Biochemist: The target is the CXXX repeat peptide modification system protein from Bacillota: MSNEKVGIVSEQEKDEILNLYERKTALQELFSSLPCLNNDIAEIELIYEKIVADLGKTTVKLEHWWSEKARKYTWKSSANGSWKIDFNTNEIFLIKVE

The starting antibody Fv is: VH: QVQLQQSGPELVRPGASVKMSCKASGYDFTDQIMHWVKQRPGQALEWIGMIFPLSGISTLNQKFRGKATLNVDKSSNTAYMQLSSLTSEDSAVYYCARLSFLKAYWGQGTTLTVSS VL: DIQMTQSPASLSASVGETVTITCRASENINKRLTWYQQKQGKSPQLLVYNANNLAEGVPSRFSGSGSGTQFSLKINSLQPEDFGGYFCQHKSYIRVTFGGGTKLEVK

Predicted complex (target, then binder):
């Protein structure tokens, strides 16, 4: 795998996507904890539906963030690569499988 | 600017319920988790729970299950907390807060006094 | 659940002194620790995030350190406005835990 810096985002843009990842991970952890709650099945089903709906919308917002910023900044791309962000430096890296 | 404006002080009798509000502005309300925190006079902060405004899903500190209920009204950008079966132990300042790993925004607090 | 043990509970110091407040986590929390200042009658104000990053506008005499289970907030050369309450916070994705707090008083 290779790691090439292709851009940088603003502090505000970093905060936007970090909040979406925090939200996504929080929803995933809630989803994983449902069997351990020992709630009745009807309650678990309602909570499950809410988590899945929120995860879906959060994932769409993440995908839009990536596509919008890639278009705004015209980052170098590759058919066999993906972009990653370094939350400490706001740097965008292209990660390729060789 | 992010602002969290909480409802005014409450004076209630033991056994009653109270509902307090937290109106958010300066950001997309549905994008951010809202937290609630209790602080009795001279005591530490105590996390009550959090709510996802988009879906309405919430989770509570076990100590507050059966005591607190969290809700939102997305159309008014307002989070609500209801406290039930009030006792003198519930007399405190209650905060709403947006807490992330990098940032924190706090409301001004709502003082609840439970008095006979 | 993760427990946060903050010490000392109260601390007396003079202007110009250097003080250190500590928090211990019951398990490894990496750098997911936040420090707040709270003046009497006010909501908490962010000082340090991710254990060692100063928040916007916080004077450089404040510093945070630590990782894992042991964390410190250091205040060099205390100023009159630094007296008040201090709290640590740990946040995971679905839980928040606060330390017991430290009351910093003028000697």
């Amino acid at each position: 795998m290779s790691n090439e810096k292709v851009g940088i985002v603003s502090e505000q843009e970093k905060d936007e996507i970090l909040n979406l990842y925090e939200r996504k991970t929080a929803l995933q952890e809630l989803f994983s904890s449902l069997p351990c709650l020992n709630n009745d099945i009807a309650e678990i089903e309602l909570i499950y539906e809410k988590i899945v709906a929120d995860l879906g919308k959060t994932t769409v917002k993440l995908e839009h963030w990536w596509s919008e910023k890639a278009r705004k900044y015209t980052w170098k791309s590759s058919a066999n690569g993906s972009w990653k962000i370094d939350f400490n430096t706001n740097e965008i890296f292209l990660i390729k499988v060789e | 600017q992010v602002q969290l404006q909480q409802s005014g002080p409450e004076l209630v009798r033991p056994g009653a319920s109270v509902k307090m509000s937290c109106k958010a502005s300066g950001y997309d309300f549905t994008d951010q988790i809202m937290h609630w925190v209790k602080q009795r006079p001279g005591q530490a902060l105590e996390w009550i729970g959090m709510i996802f405004p988009l879906s309405g899903i919430s989770t509570l500190n076990q100590k507050f299950r059966g005591k607190a209920t969290l809700n939102v009204d997305k159309s008014s950008n307002t989070a609500y907390m209801q406290l039930s079966s009030l006792t003198s132990e519930d007399s405190a300042v209650y905060y709403c807060a947006r807490l992330s790993f990098l940032k924190a925004y706090w409301g001004q607090g709502t003082t609840l006094t439970v008095s006979s | 659940d993760i427990q946060m043990t903050q010490s000392p509970a109260s601390l007396s110091a003079s202007v110009g002194e250097t003080v250190t407040i500590t928090c211990r986590a019951s398990e490894n929390i990496n750098k997911r620790l936040t420090w707040y200042q709270q003046k009497q009658g006010k909501s908490p104000q962010l000082l340090v995030y991710n254990a060692n990053n100063l928040a916007e506008g916080v004077p450089s005499r404040f510093s945070g350190s630590g990782s894992g289970t042991q964390f410190s907030l250091k205040i060099n050369s205390l100023q009159p406005e630094d007296f008040g309450g201090y709290f640590c916070q740990h946040k995971s994705y679905i839980r928040v835990t606060f330390g017991g707090g430290t009351k910093l008083e003028v000697k």

Structural biologist: None of these binders has been made or tested; structures and outcomes alike are predictions.

Biochemist: Numbering each chain sequentially, does heavy Ser100→Asn gain or lose affinity?

Structural biologist: It gains predicted affinity and becomes the parent. Serine only grazes target Asn19 and Glu22, whereas asparagine hydrogen-bonds to target Asp15 and Asn19 and rests against Leu18. Its longer reach and ability to donate and accept bonds probably explain the gain. Heavy Arg98 also replaces heavy Lys103 as target Asp15's salt-bridge partner.

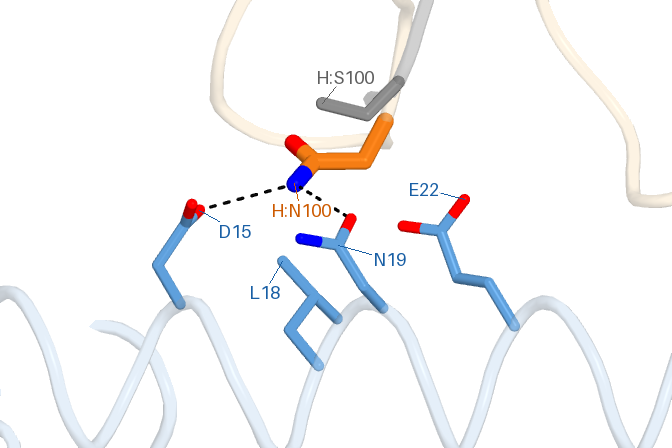
Heavy Ser100→Asn, old side chain gray and new orange, with target Asp15, Leu18, Asn19 and Glu22 in blue. Here and below, any dashes link polar atoms that lie close in one sampled model; the text follows the consensus of the predictions, so the two can differ.

Biochemist: Does combining heavy Lys103→Asn with light Tyr93→Ser and Ile94→Trp damage the interface?

Structural biologist: Yes, predicted binding suffers greatly. Heavy 103 loses its salt bridge to target Glu11. Light Ser93 hydrogen-bonds to target Glu29 but leaves Glu22, and light Trp94 keeps target Ala26 while losing Glu29 and Leu30. Any of these losses could contribute.

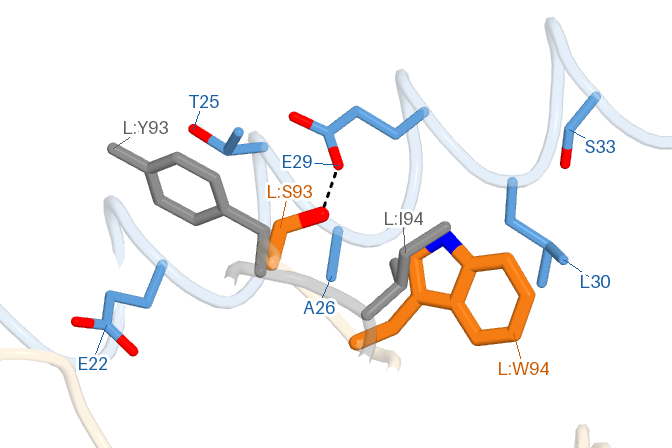
Light Tyr93→Ser and Ile94→Trp with target Glu22, Ala26, Glu29 and Leu30.

Biochemist: Is the design with heavy Leu54→Glu, heavy Ile57→Val and light Tyr93→His a downgrade?

Structural biologist: No, a predicted upgrade, and all three carry forward. Heavy Glu54 keeps leucine's packing and adds a salt bridge to target Lys57. Light His93 keeps tyrosine's contacts and adds a hydrogen bond to target Glu29. Heavy Val57, like isoleucine, touches target Lys50 and Ile51. Adding polar bonds without sacrificing packing plausibly helps, though no substitution is isolated.

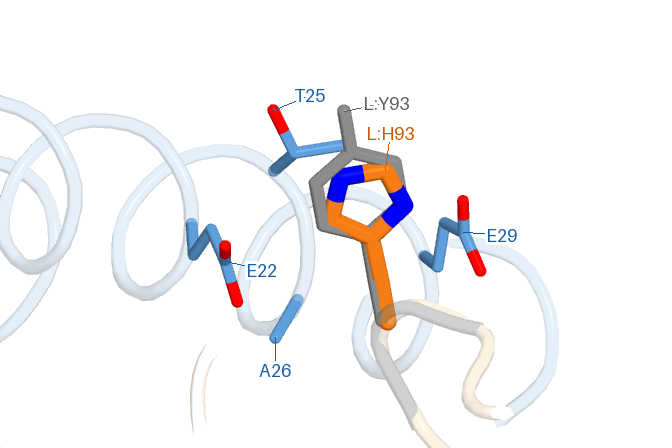
Light Tyr93→His with target Glu22, Thr25, Ala26 and Glu29.

Biochemist: Does heavy Asn100→Glu gain or lose affinity against this parent?

Structural biologist: It loses predicted affinity. Asparagine's bonds to target Asp15 and Asn19 disappear, and glutamate finds no lasting partner. A negative charge probably sits poorly near target Asp15 and Glu22.

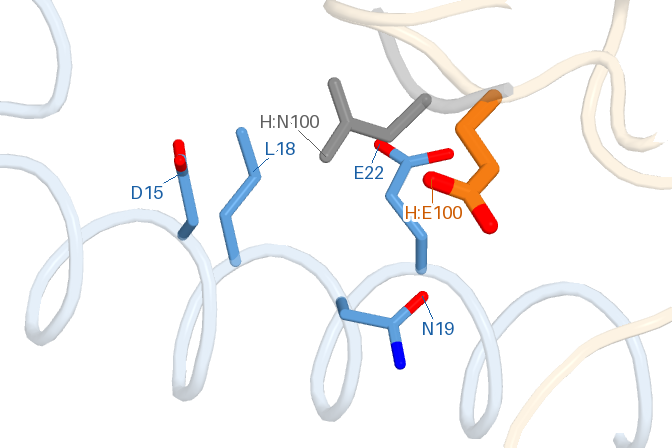
Heavy Asn100→Glu with target Asp15, Leu18, Asn19 and Glu22.

Biochemist: Can you tell me whether heavy Ile33→Phe with Glu54→Gln harms the interface?

Structural biologist: Yes, binding is expected to suffer badly. Phenylalanine presses against target Glu22, Arg23 and Ala26, which isoleucine hardly reaches, while neutral glutamine loses the salt bridge to target Lys57. The lost charge, the added bulk or both may be responsible.

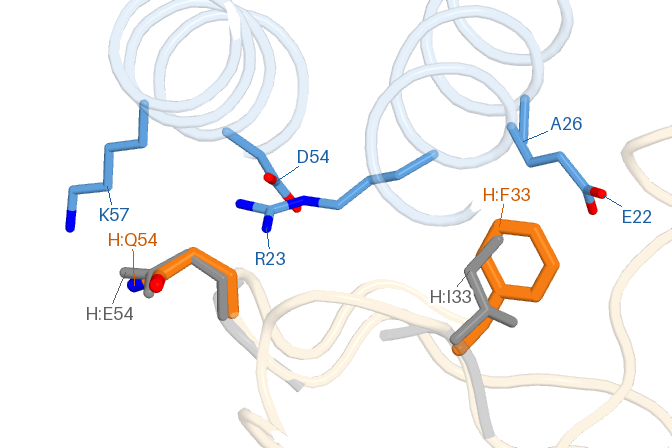
Heavy Ile33→Phe and Glu54→Gln with target Glu22, Arg23, Ala26 and Lys57.

Biochemist: Should heavy Asn100→Gln with light Ile94→His count as a downgrade?

Structural biologist: Yes, a large predicted downgrade. Glutamine keeps the bond to target Asn19 but loses Asp15 and Leu18, suggesting that the amide's reach matters. Light His94 gains a hydrogen bond to target Glu29 but gives up packing against Ala26, so it may share the blame.

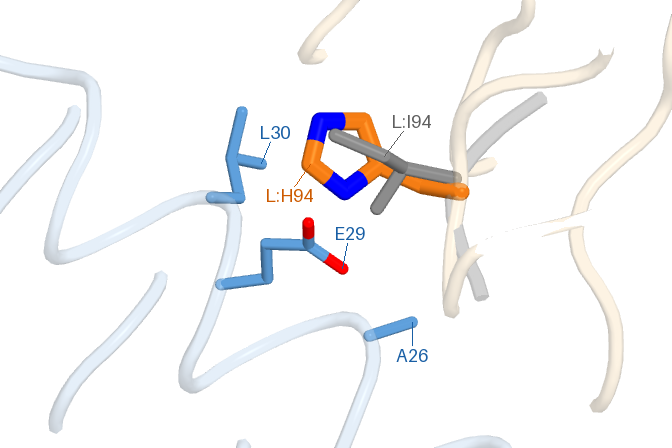
Light Ile94→His with target Ala26, Glu29 and Leu30.

Biochemist: Does affinity rise or fall with heavy Phe52→Trp and Phe101→Glu?

Structural biologist: Predicted affinity falls. Tryptophan retains target Arg23, Ala26 and Leu27 but loses Leu30. Heavy Glu101 preserves the backbone hydrogen bond to target Glu22, yet brings its own negative charge close to that acid, which probably repels it.

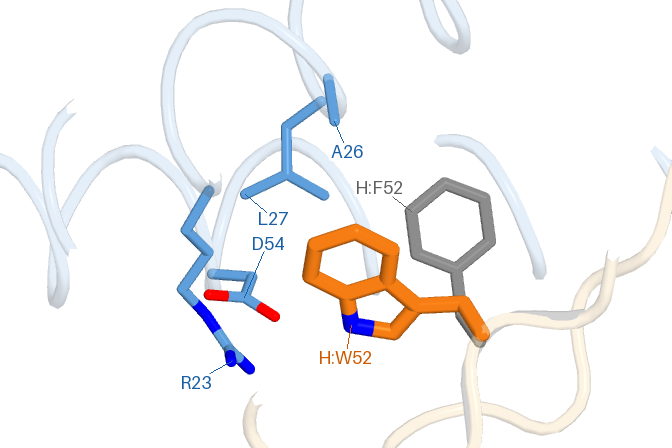
Heavy Phe52→Trp, the old binder laid onto the new pose, with target Arg23, Ala26 and Leu27.

Biochemist: Do heavy Asp31→Asn, Phe101→His and Leu102→Trp damage the interface?

Structural biologist: Yes, modelled binding suffers. Heavy 31 trades salt bridges with target Arg23 and Lys61 for a hydrogen bond to Lys61. Histidine loses the backbone bond to target Glu22, and tryptophan keeps target Leu18 and Phe87 but loses Lys14. Each position gives something up.

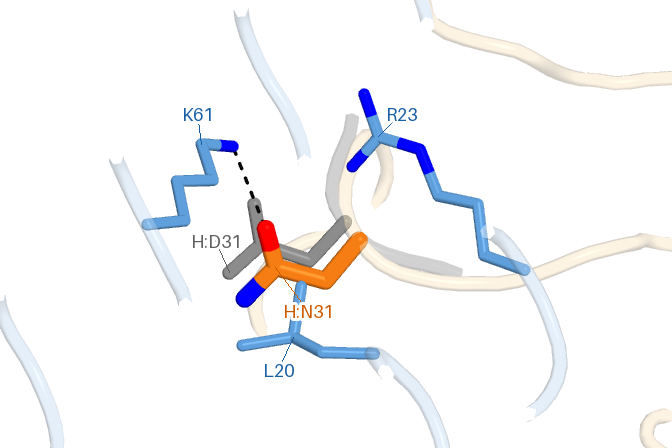
Heavy Asp31→Asn with target Leu20, Arg23 and Lys61.

Biochemist: Is heavy Ser58→Ala with light His93→Tyr a step down?

Structural biologist: Yes, a predicted step down. Neither residue at heavy 58 holds a target contact. Tyrosine adds packing against target Tyr21 but loses histidine's hydrogen bond to Glu29. That bond may matter more than the extra surface, although an indirect effect of alanine remains possible.

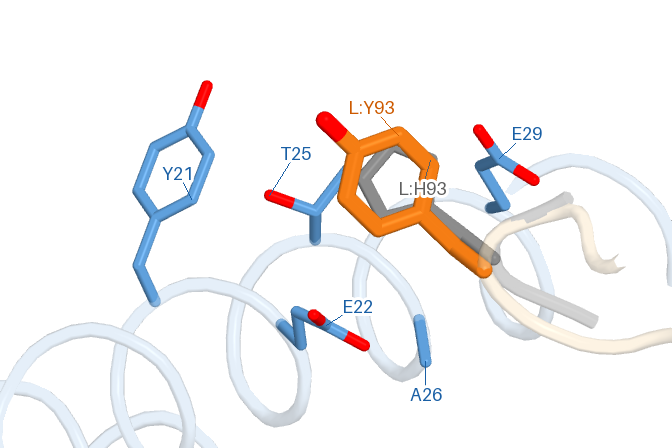
Light His93→Tyr with target Tyr21, Glu22, Thr25, Ala26 and Glu29.

Biochemist: Does the design with heavy Ser55→Thr and Asn100→Asp gain or lose affinity?

Structural biologist: It loses a great deal of predicted affinity. Threonine stays against target Lys50 but drops serine's hydrogen bonds to Asp54. Aspartate matches asparagine's size but lacks its donor group, losing the bonds to target Asp15 and Asn19 and placing negative charge beside Glu22. Both changes plausibly hurt.

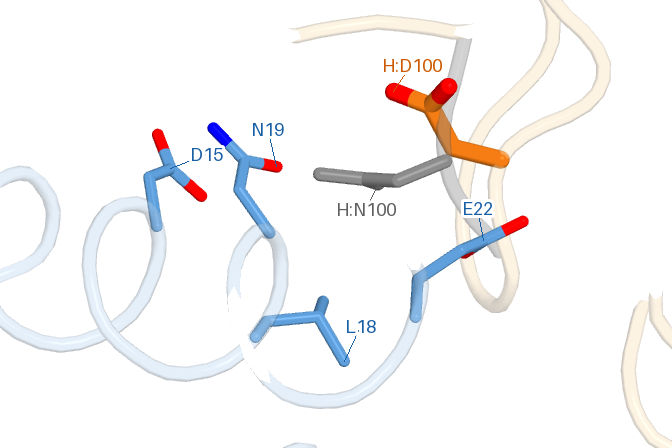
Heavy Asn100→Asp with target Asp15, Leu18, Asn19 and Glu22.

Biochemist: Does heavy Ser55→Glu alone harm the interface?

Structural biologist: Yes, binding is predicted to weaken. Glutamate gains a salt bridge to target Arg23, but heavy Asp31 loses its own to that arginine. Serine's hydrogen bonds to target Asp54 also give way to neighbouring negative charges, probably a poor exchange.

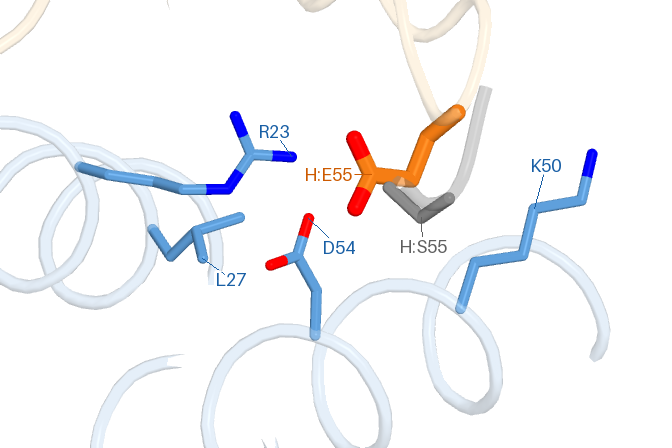
Heavy Ser55→Glu with target Arg23, Lys50 and Asp54.

Biochemist: Would heavy Asp31→Ser, Phe52→Asn and Leu102→Phe together be a downgrade?

Structural biologist: Yes, a severe predicted downgrade. In the parent, the aspartate pairs with target Arg23 and Lys61, the phenylalanine covers target Ala26, Leu27 and Leu30, and the leucine meets target Lys14, Leu18 and Phe87. The variant cannot be placed reliably, so its contacts offer no explanation.

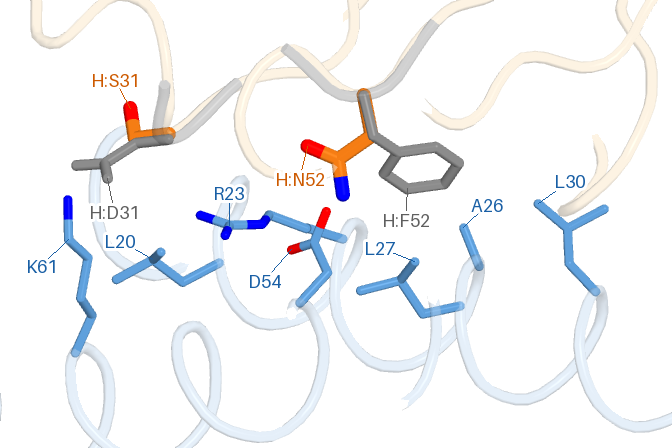
Heavy Asp31→Ser and Phe52→Asn, laid onto the parent's pose, with target Arg23, Leu27, Leu30 and Lys61.

Biochemist: Do heavy Asp28→Glu and Leu102→Gln raise or lower affinity?

Structural biologist: They raise predicted affinity, giving a new parent. Glutamine keeps leucine's contact with target Leu18 and replaces packing with hydrogen bonds to Lys14 and the Phe87 backbone. Heavy 28 loses its salt bridge to target Lys61. Glutamine looks the likelier contributor, but the two effects are not separated.

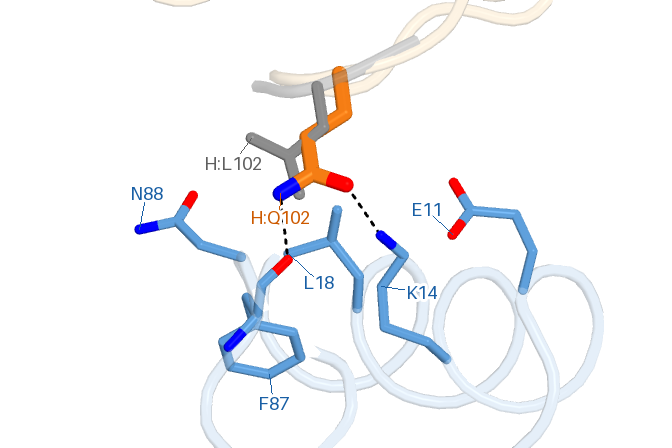
Heavy Leu102→Gln with target Lys14, Leu18 and Phe87.

Biochemist: Does heavy Ser55→Pro with Lys103→Gly damage the interface?

Structural biologist: Yes, computed binding suffers. Proline, with neither a hydroxyl nor a backbone NH, loses the hydrogen bonds to target Asp54. Glycine removes lysine's salt bridge to target Glu11 and its packing against Asp15. Either loss could matter.

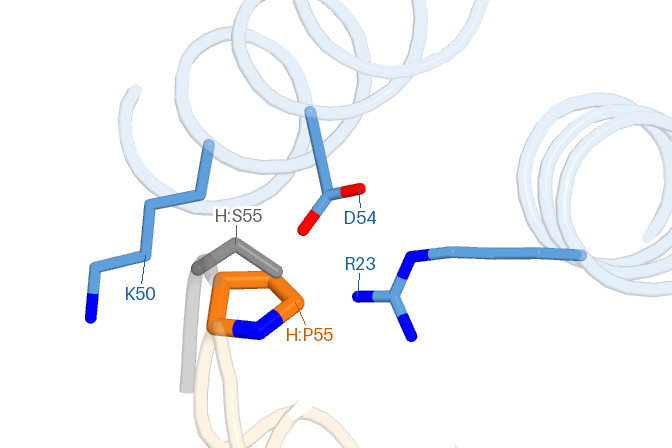
Heavy Ser55→Pro with target Arg23, Lys50 and Asp54.

Biochemist: Should heavy Gln32→Leu be considered a downgrade?

Structural biologist: No, it is predicted to be essentially a lateral move, and the parent stays. Leucine still lies against target Asn19 without glutamine's hydrogen bond. Target Asp15 loses its bonds to heavy Arg98 and Asn100 but pairs with heavy Lys103, perhaps compensating.

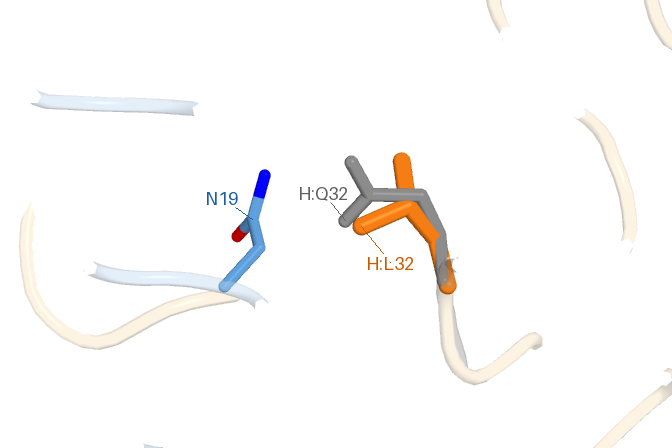
Heavy Gln32→Leu with target Asn19.

Biochemist: Does heavy Phe52→Tyr with light Ile94→Trp gain or lose affinity?

Structural biologist: It loses predicted affinity. Tyrosine hydrogen-bonds to the backbone of target Ala26 and Leu27 but gives up packing against Arg23 and Ala26. Tryptophan keeps isoleucine's contacts and adds a bond to target Glu29, while heavy Asp31 loses its salt bridge to target Arg23. The new bonds apparently fail to repay the losses.

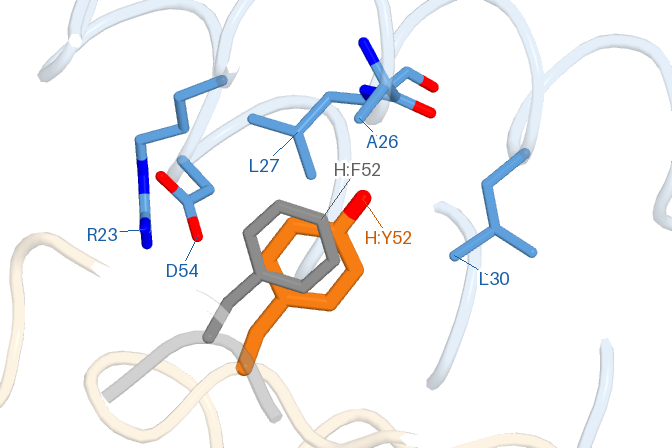
Heavy Phe52→Tyr with target Arg23, Ala26, Leu27 and Leu30.

Biochemist: Which design is best overall?

Structural biologist: The one carrying heavy Asp28→Glu, Leu54→Glu, Ile57→Val, Ser100→Asn and Leu102→Gln, plus light Tyr93→His. It is predicted to bind far better than the start, with a confidently modelled interface: VH: QVQLQQSGPELVRPGASVKMSCKASGYEFTDQIMHWVKQRPGQALEWIGMIFPESGVSTLNQKFRGKATLNVDKSSNTAYMQLSSLTSEDSAVYYCARLNFQKAYWGQGTTLTVSS VL: DIQMTQSPASLSASVGETVTITCRASENINKRLTWYQQKQGKSPQLLVYNANNLAEGVPSRFSGSGSGTQFSLKINSLQPEDFGGYFCQHKSHIRVTFGGGTKLEVK

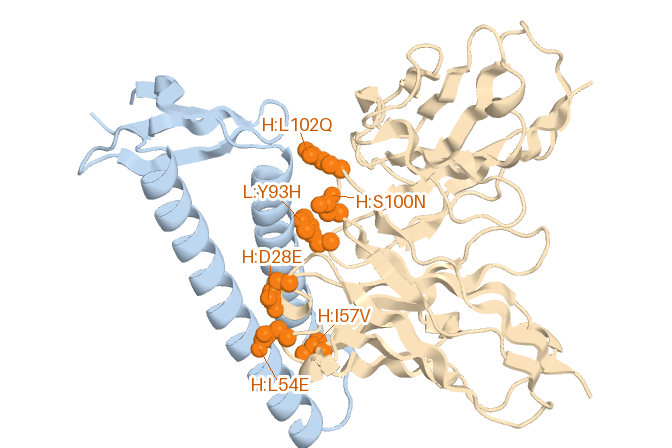
The whole final complex, target pale blue and binder pale orange, with side chains that differ from the start as orange spheres.

Biochemist: What does this target want from a binder?

Structural biologist: The predictions favor polar partners fitted to its charged helices, with packing preserved. The clearest case is asparagine at heavy 100, bonding to target Asp15 and Asn19. They also favor a small hydrogen-bond donor, serine, at heavy 55 beside target Asp54.

From combined substitutions, and so less certainly, they favor acids at heavy 31 and 54 facing target Arg23, Lys61 and Lys57, and lysine at heavy 103 facing target Glu11. Heavy Gln102 and light His93 supply both hydrogen bonds and packing, heavy Phe101 holds target Glu22 through its backbone, and hydrophobic heavy Phe52 and light Ile94 cover the patch around target Ala26 and Leu30.

They disfavor acids at heavy 55, 100 and probably 101, near the target's own acids. Designs with larger side chains at heavy 33, heavy 52 or light 94 also fare worse, even when they add contacts.